A binder for this site on a RelE/StbE family mRNA interferase toxin, from a Parcubacteria type II toxin-antitoxin system, had to cover a chemically mixed surface. Small nonpolar side chains sat among charged ones on a helical face, with aromatic rings and loops nearby. All structures and binding outcomes here came from prediction, and none was measured.

Target sequence: MVRPIRRVDTSARFEKEFRRLAKHLQKLAEKKDAVFRADAFHPSLETHKLGGALKDDWAYSVNQQYRVHFYFADDHTVVYVSIGTHEIYK

Starting nanobody sequence: QVQLVESGGGLVQAGGSLRLSCVVSGSISDVIFMGWYRQAPGKQRELVAAIVLDDITVYVDSVKGRFTISKDNAKKTVYLQMNSLKPEDTADYFCNLLLSSLPGREVWGQGTQVTVSS

Co-folded model of the target and the binder:
């Protein structure tokens, strides 16, 4: 089932972290966000639920090292919380 | 400055076909998402089909196999071929481009009405 995302909101934390990324990573993140808006569960994103204290939140991969942490505000609206390496889960 | 003009909507009987066009004024070299959305009366606007990164196509389940999104870069035009139309496809159809996504910069057309009679 395709799950389009109609609206993406970004937190202040996400915006700060995004601005600090190298330019090529910013471009890659924008490309992954475009795929995400068409289908939040597109296979290339490897979208998955987080565990532990973050069990109601999700992440998808920008590349092998970088991920976007997000949660659903409703069925087609998400909030991007953080972008960074796997350490964003700690 | 990017602007979008849709055309090709109209009244058609169930089972018929229409081809929607979305002509883009301005540069499309930076466009990373091209989509068609629709909005029926009393409903939220929903994605119908998209071309992402020039090669990934996505169709919502209700139109898969009946609708085809395509583009012609030389004409700066995005198309939606709609076959086997059903009354539930009746809606305003909107073209959308994403020029940047973080922060999001979208461009929308004014829409073109498709009405499918039974």
């Amino acid at each position: 089932m395709v799950r389009p995302i109609r609206r993406v909101d970004t937190s202040a934390r996400f915006e700060k972290e995004f601005r600090r990324l190298a330019k090529h990573l910013q471009k890659l993140a924008e490309k992954k966000d475009a795929v995400f808006r068409a289908d939040a569960f597109h296979p290339s994103l490897e979208t998955h639920k987080l565990g532990g204290a973050l069990k109601d939140d999700w992440a998808y991969s920008v590349n092998q090292q970088y991920r976007v942490h997000f949660y659903f505000a409703d069925d087609h609206t998400v909030v991007y919380v953080s972008i960074g390496t796997h350490e964003i889960y700690k | 400055q990017v602007q979008l003009v849709e055309s090709g909507g109209g009244l058609v009987q169930a089972g018929g076909s229409l081809r929607l066009s979305c002509v883009v004024s301005g540069s499309i070299s930076d466009v990373i998402f091209m989509g068609w959305y629709r909005q029926a009366p009393g409903k939220q606007r929903e994605l119908v089909a998209a071309i992402v990164l020039d090669d990934i196509t996505v169709y919502v389940d209700s139109v898969k196999g009946r609708f085809t999104i395509s583009k012609d870069n030389a004409k700066k035009t995005v198309y939606l071929q709609m076959n086997s139309l059903k009354p539930e496809d009746t809606a305003d159809y909107f073209c959308n481009l994403l020029l940047s996504s973080l922060p999001g910069r979208e461009v929308w057309g004014q829409g073109t009405q498709v009405t499918v009679s039974s």

Numbering was sequential along each chain, with no antibody scheme applied. Each round mutated the parent sequence, meaning the best nanobody so far.

Round 1 introduced Y59I in CDR2, where the tyrosine had only grazed target Val2. The variant's predicted affinity was higher than the starting design's, and it became the parent sequence. Ile59 also just grazed Val2, but binder Asp61 now rested against target Met1, so the benefit may have been indirect.

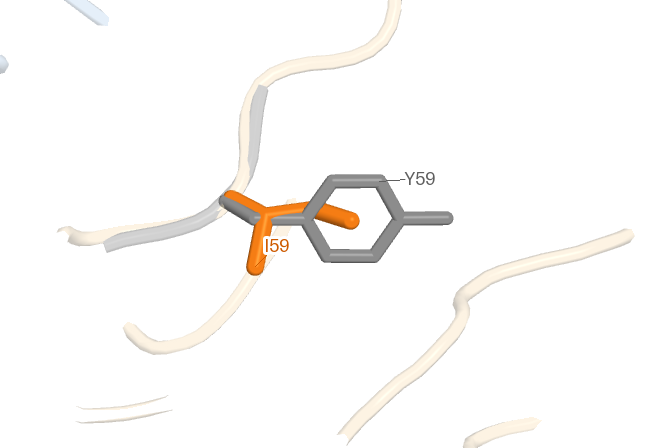
The Y59I site, with the old side chain gray and the new one orange; target residues, blue in close-ups, were too distant to draw here. Throughout, dashed lines are the polar contacts of just the one model drawn; a bond that most other predictions lack is treated as absent in the text.

Round 2 made L102S in CDR3, replacing a leucine that lay against target Phe14, Phe18 and Asp33. Modelled binding was essentially unchanged, and the parent sequence stayed. Ser102 held no steady contact, while binder Leu53 reached target Val35. The contacts did not explain why losing the leucine cost so little.

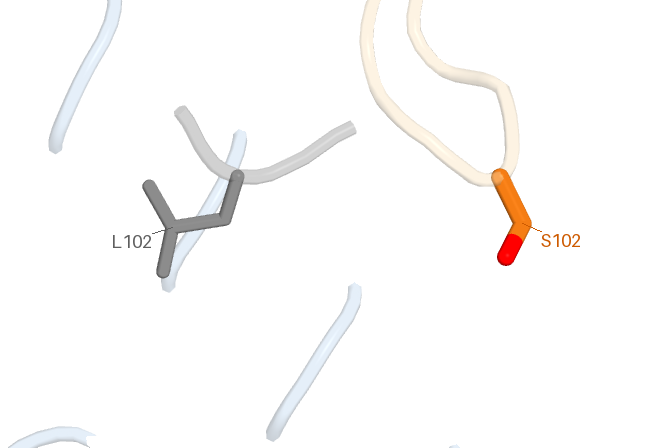
L102S, with the old binder laid onto the new pose and no target residue near enough to draw.

Round 3 tested F33W in CDR1, where the phenylalanine covered target Ala34 and Ala38. Incorporating it was predicted to reduce affinity sharply, and it was dropped. Trp33 met target Arg37 and Ala38 but left Ala34, and binder Asp61 lost target Met1. The larger ring probably fitted poorly over the alanines.

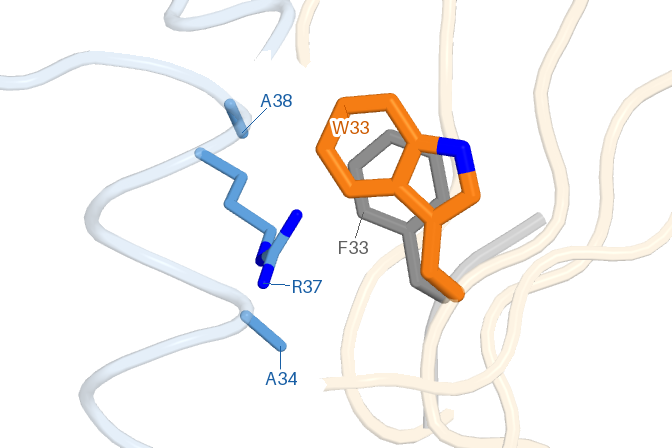
F33W beside target Ala34, Arg37 and Ala38.

Round 4 introduced S101R in CDR3, at a serine in faint contact with target Glu30. Computed affinity was compromised, and the serine stayed. Arg101 made a backbone hydrogen bond to Glu30, which binder Ile32 also reached, but binder Ile56 lost target His42. No salt bridge appeared, and the long side chain may have shifted the binder.

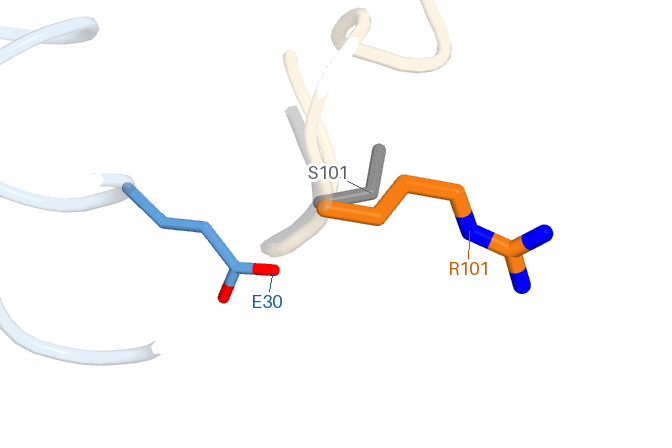
S101R beside target Glu30.

Round 5 made S101G at the same serine near target Glu30. Predicted affinity was similar to that of the parent sequence, which was retained. Gly101 still brushed Glu30, while binder Ser100 lost its hydrogen bond to that residue. Apparently neither this bond nor the Ser101 side chain was essential.

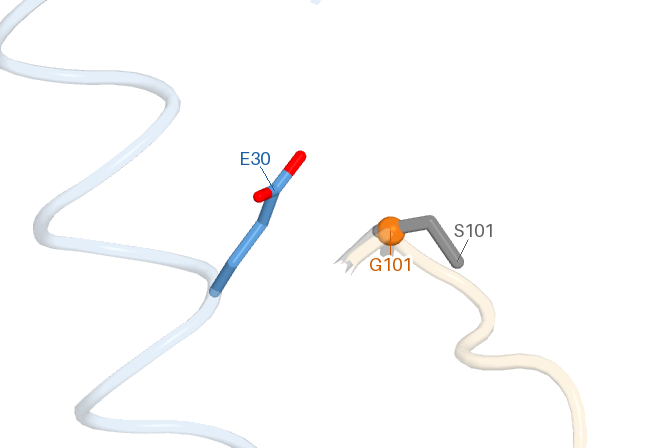
S101G beside target Glu30.

Round 6 tested S101Y, again replacing the serine that skimmed target Glu30. Modelled binding was greatly reduced, and the mutation was discarded. Tyr101 made a backbone hydrogen bond to Glu30, but binder Leu102 lost target Phe14, Phe18 and Asp33. Since L102S had shed those contacts harmlessly, a wider disturbance of the loop in this parent sequence seemed the likelier cause.

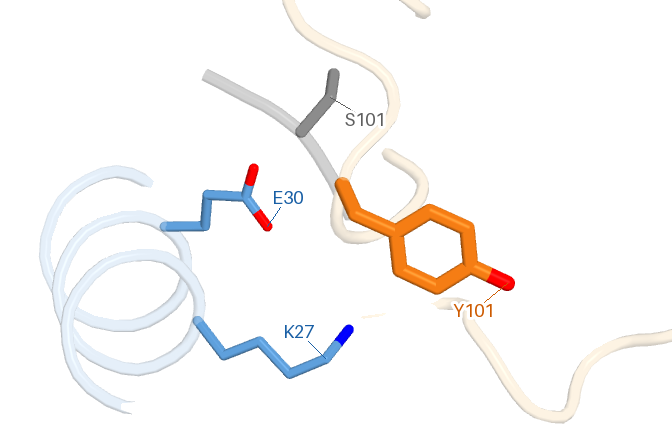
S101Y with target Lys27 and Glu30.

Round 7 introduced P103S in CDR3, where the proline scarcely reached target Arg37. The mutation was not expected to alter affinity and was not kept. Ser103 had no stable contact, although binder Ser101 gained hydrogen bonds to target Asp33 and the Glu30 backbone. Such bonds replace bonds to water, which may explain the lack of net gain.

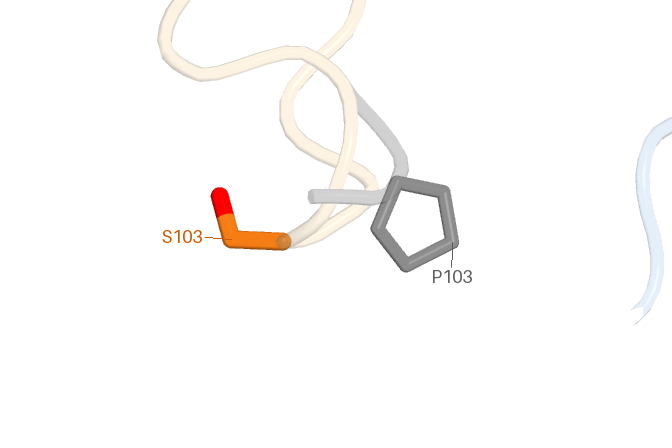
P103S, with the old binder laid onto the new pose and no target residue within drawing range.

Round 8 combined V52M in CDR2 with L98E in CDR3. The valine had sat on target Ala34 and Val35, and the leucine had lightly touched Ala34 and Arg37. Predicted affinity was severely compromised, and both mutations were dropped. The variant could not be placed reliably on the target, so its contacts were unknown. Crowding by methionine or a charge beside a nonpolar patch were plausible causes that could not be separated.

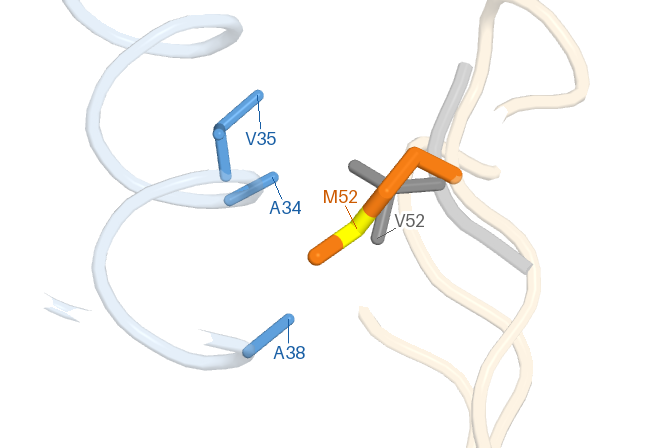
V52M, with the variant laid onto the earlier design's pose, beside target Ala34, Val35 and Ala38.

Round 9 made V52I alone, at the valine over target Ala34 and Val35. Computed affinity was similar, and the parent sequence stood. Ile52 kept both contacts, and binder Ile32 picked up target Glu30. The position seemed to accept a slightly larger branched side chain without rewarding it.

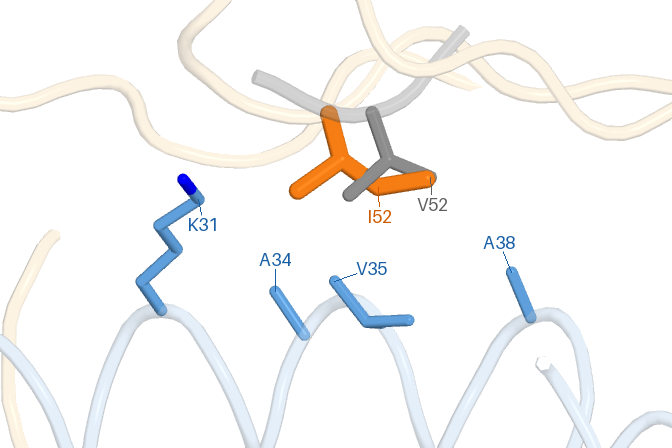
V52I among target Lys31, Ala34, Val35 and Ala38.

Round 10 tested I32W in CDR1, where the isoleucine leaned on target Ala34. Modelled binding improved, and the mutation joined Y59I in the parent sequence. Trp32 lay instead against target Lys27, Glu30 and Lys31. Binder Leu53 gained target Val35, while binder Ser100 lost its hydrogen bond to Glu30. The broad indole ring probably suited the hydrocarbon stems of these charged residues, which can be covered while their tips stay in water.

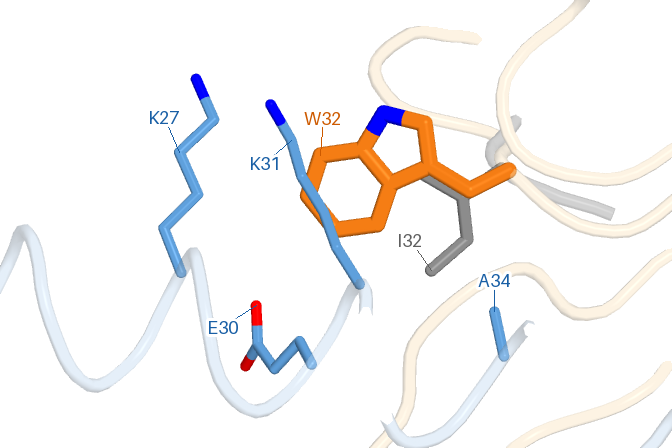
I32W with target Lys27, Glu30, Lys31 and Ala34.

Round 11 repeated S101Y, at a serine that now touched target Asp33 and hydrogen-bonded to the Glu30 backbone. Incorporating it was predicted to leave affinity about the same, and it was not carried forward. Tyr101 lay on target Glu30 and Ala34, and binder Leu102 lost only target Ala29. The contrast with round 6 suggested that tolerance for bulk here depended on the surrounding sequence, which now included Trp32.

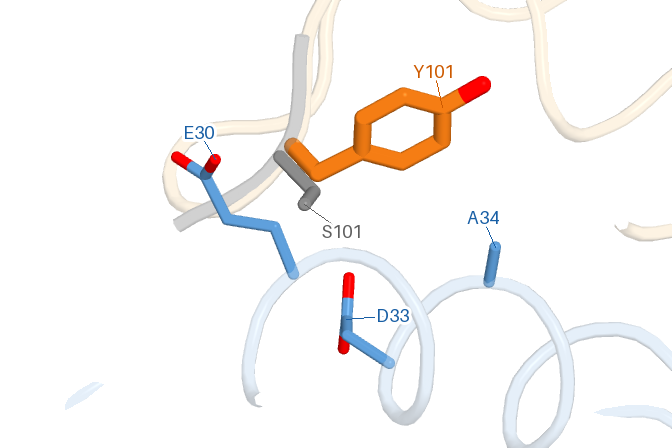
S101Y with target Glu30, Asp33 and Ala34.

Round 12 introduced L102I, at a leucine nestled among target Phe14, Phe18, Ala29, Glu30, Asp33 and Tyr80. Expected affinity was effectively unaltered, and the leucine stayed. Ile102 kept all these partners except Glu30, so the two isomers probably filled the pocket comparably.

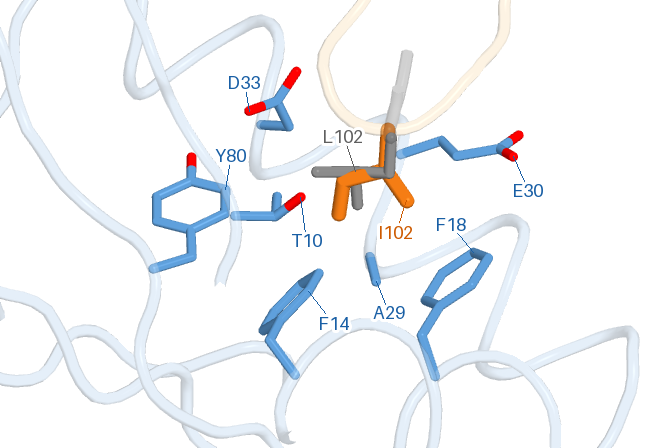
L102I among target Thr10, Phe14, Phe18, Ala29, Glu30, Asp33 and Tyr80.

Round 13 paired L102F with G104F in CDR3. The leucine occupied that same pocket, and the glycine only just reached target Arg37. Predicted affinity was higher, and both mutations entered the parent sequence. Phe102 contacted target Thr10, Phe14, Phe18, Glu30, Asp33 and Tyr80, while Phe104 lay against Arg37. Binder Ser101 also gained contact with Glu30 and a hydrogen bond to Asp33. Aromatic packing in the pocket and a ring against arginine could each have helped, but neither mutation was tested alone.

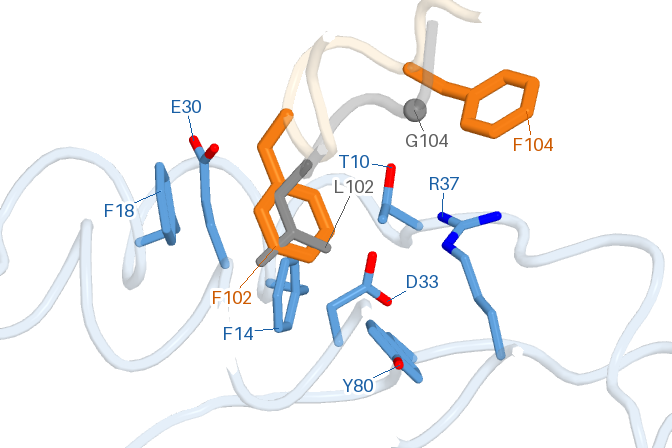
L102F and G104F with target Thr10, Phe14, Phe18, Glu30, Asp33, Arg37 and Tyr80.

Round 14 made L53I in CDR2, where the leucine rested on target Lys31 and Val35. Binding appeared unchanged in the model, and the parent sequence was kept. Ile53 had the same partners, suggesting that the exact branching mattered little there.

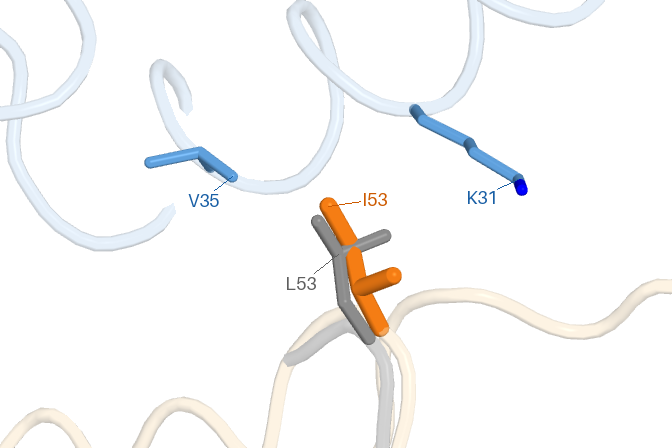
L53I beside target Lys31 and Val35.

Round 15 combined F33Y with L98R. The phenylalanine had covered target Ala34, Arg37 and Ala38, and the leucine had touched Ala34. Together the mutations were predicted to reduce affinity, and neither was kept. Tyr33 held the alanines but lost Arg37, and Arg98 brought its positive charge close to that same target arginine. Repulsion, lost packing or both could have been responsible.

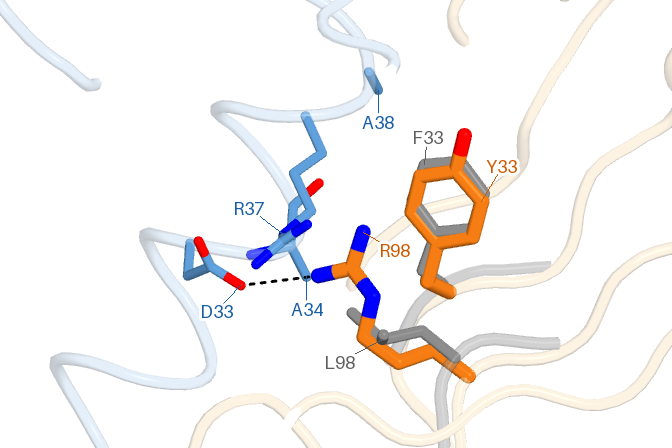
F33Y and L98R with target Asp33, Ala34, Arg37 and Ala38.

Round 16 tested A50P in CDR2, at an alanine in marginal contact with target Ala38. Computed affinity was compromised, and the alanine stayed. Pro50 sat more fully against Ala38, so the contacts did not account for the decline. Proline lacks a backbone amide hydrogen and restricts the chain, and it may have strained the binder locally.

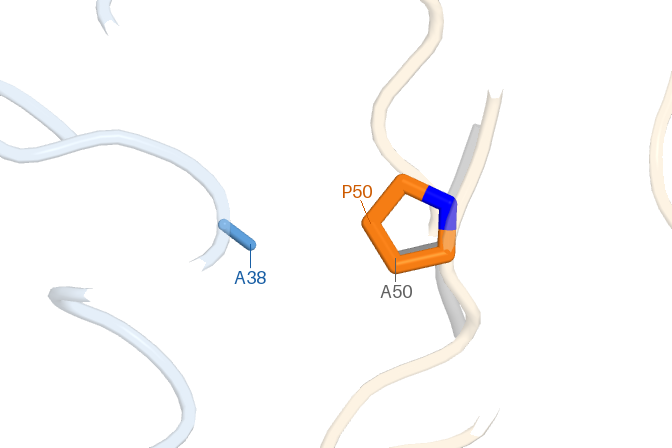
A50P beside target Ala38.

Round 17 introduced F102Y, adding a hydroxyl to the ring seated among target Thr10, Phe14, Phe18, Glu30, Asp33 and Tyr80. Predicted affinity was far lower than that of the parent sequence, which was retained. Tyr102 kept only Phe14 and Phe18. Binder Ser101 lost its packing against Glu30 and Asp33 and its hydrogen bond to Asp33, while binder Phe104 moved onto both residues. Small, polar serine had been tolerated here earlier, so the likely problem was a hydroxyl at the tip of a rigid ring, forcing the loop to rearrange.

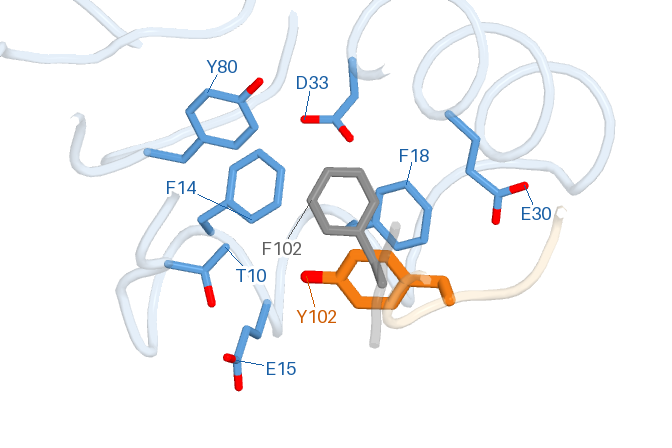
F102Y among target Thr10, Phe14, Glu15, Phe18, Glu30, Asp33 and Tyr80.

Round 18 paired V58I in CDR2 with S101Y. The valine had contacted target Val2, Ala38 and Asp39, while the serine had touched Glu30 and Asp33 and hydrogen-bonded to the latter. Modelled binding was about unchanged, and neither mutation was adopted. Ile58 kept the valine's partners, Tyr101 lay on target Glu30 and Ala34, and binder Leu98 lost Ala34. The variant seemed to exchange contacts without net benefit.

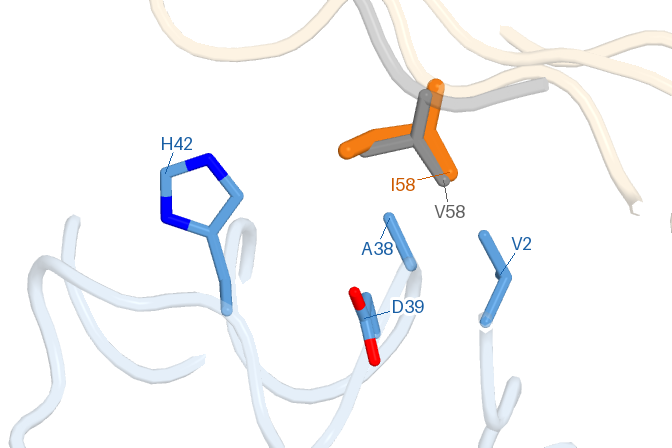
V58I with target Val2, Ala38, Asp39 and His42.

The best design was the one from round 13, carrying I32W, Y59I, L102F and G104F. It was predicted to bind far better than the starting nanobody, and its interface was modelled with confidence.

Final sequence: QVQLVESGGGLVQAGGSLRLSCVVSGSISDVWFMGWYRQAPGKQRELVAAIVLDDITVIVDSVKGRFTISKDNAKKTVYLQMNSLKPEDTADYFCNLLLSSFPFREVWGQGTQVTVSS

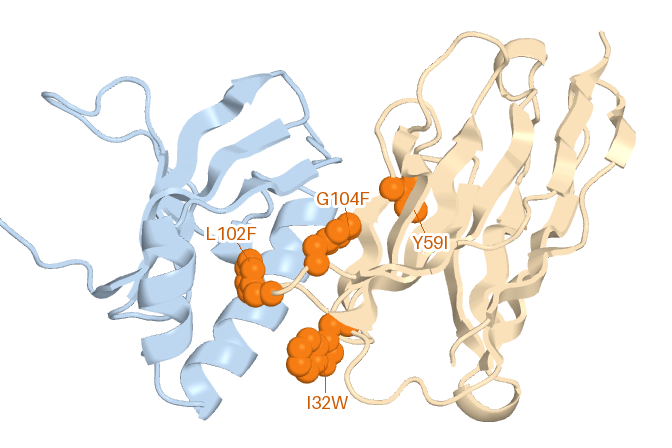
The whole final complex, with the target pale blue, the binder pale orange and side chains that differ from the start as orange spheres.

Overall, the predictions favored a nonpolar cover for target Ala34, Val35 and Ala38, supplied by binder Phe33 and the aliphatic Leu47, Val52, Leu53, Val58 and Leu98. Around it they favored tryptophan at binder position 32, across target Lys27, Glu30 and Lys31, and phenylalanines at 102 and 104, supported as a pair, in the aromatic pocket and against target Arg37. Isoleucine at 59 was preferred to tyrosine despite little direct contact. The final model also had a salt bridge from binder Asp30 to target Lys27, a backbone hydrogen bond from binder Arg45 to target Arg6, and a hydrogen bond from binder Ser101 to target Asp33.

The predictions disfavored tryptophan at binder position 33, proline at 50 and tyrosine at 102. Both variants with a charge at 98 fared worse, although each carried another mutation. A small residue was the safer choice at 101, where bulky ones were unfavorable before Trp32 was present and tyrosine brought no predicted gain afterward.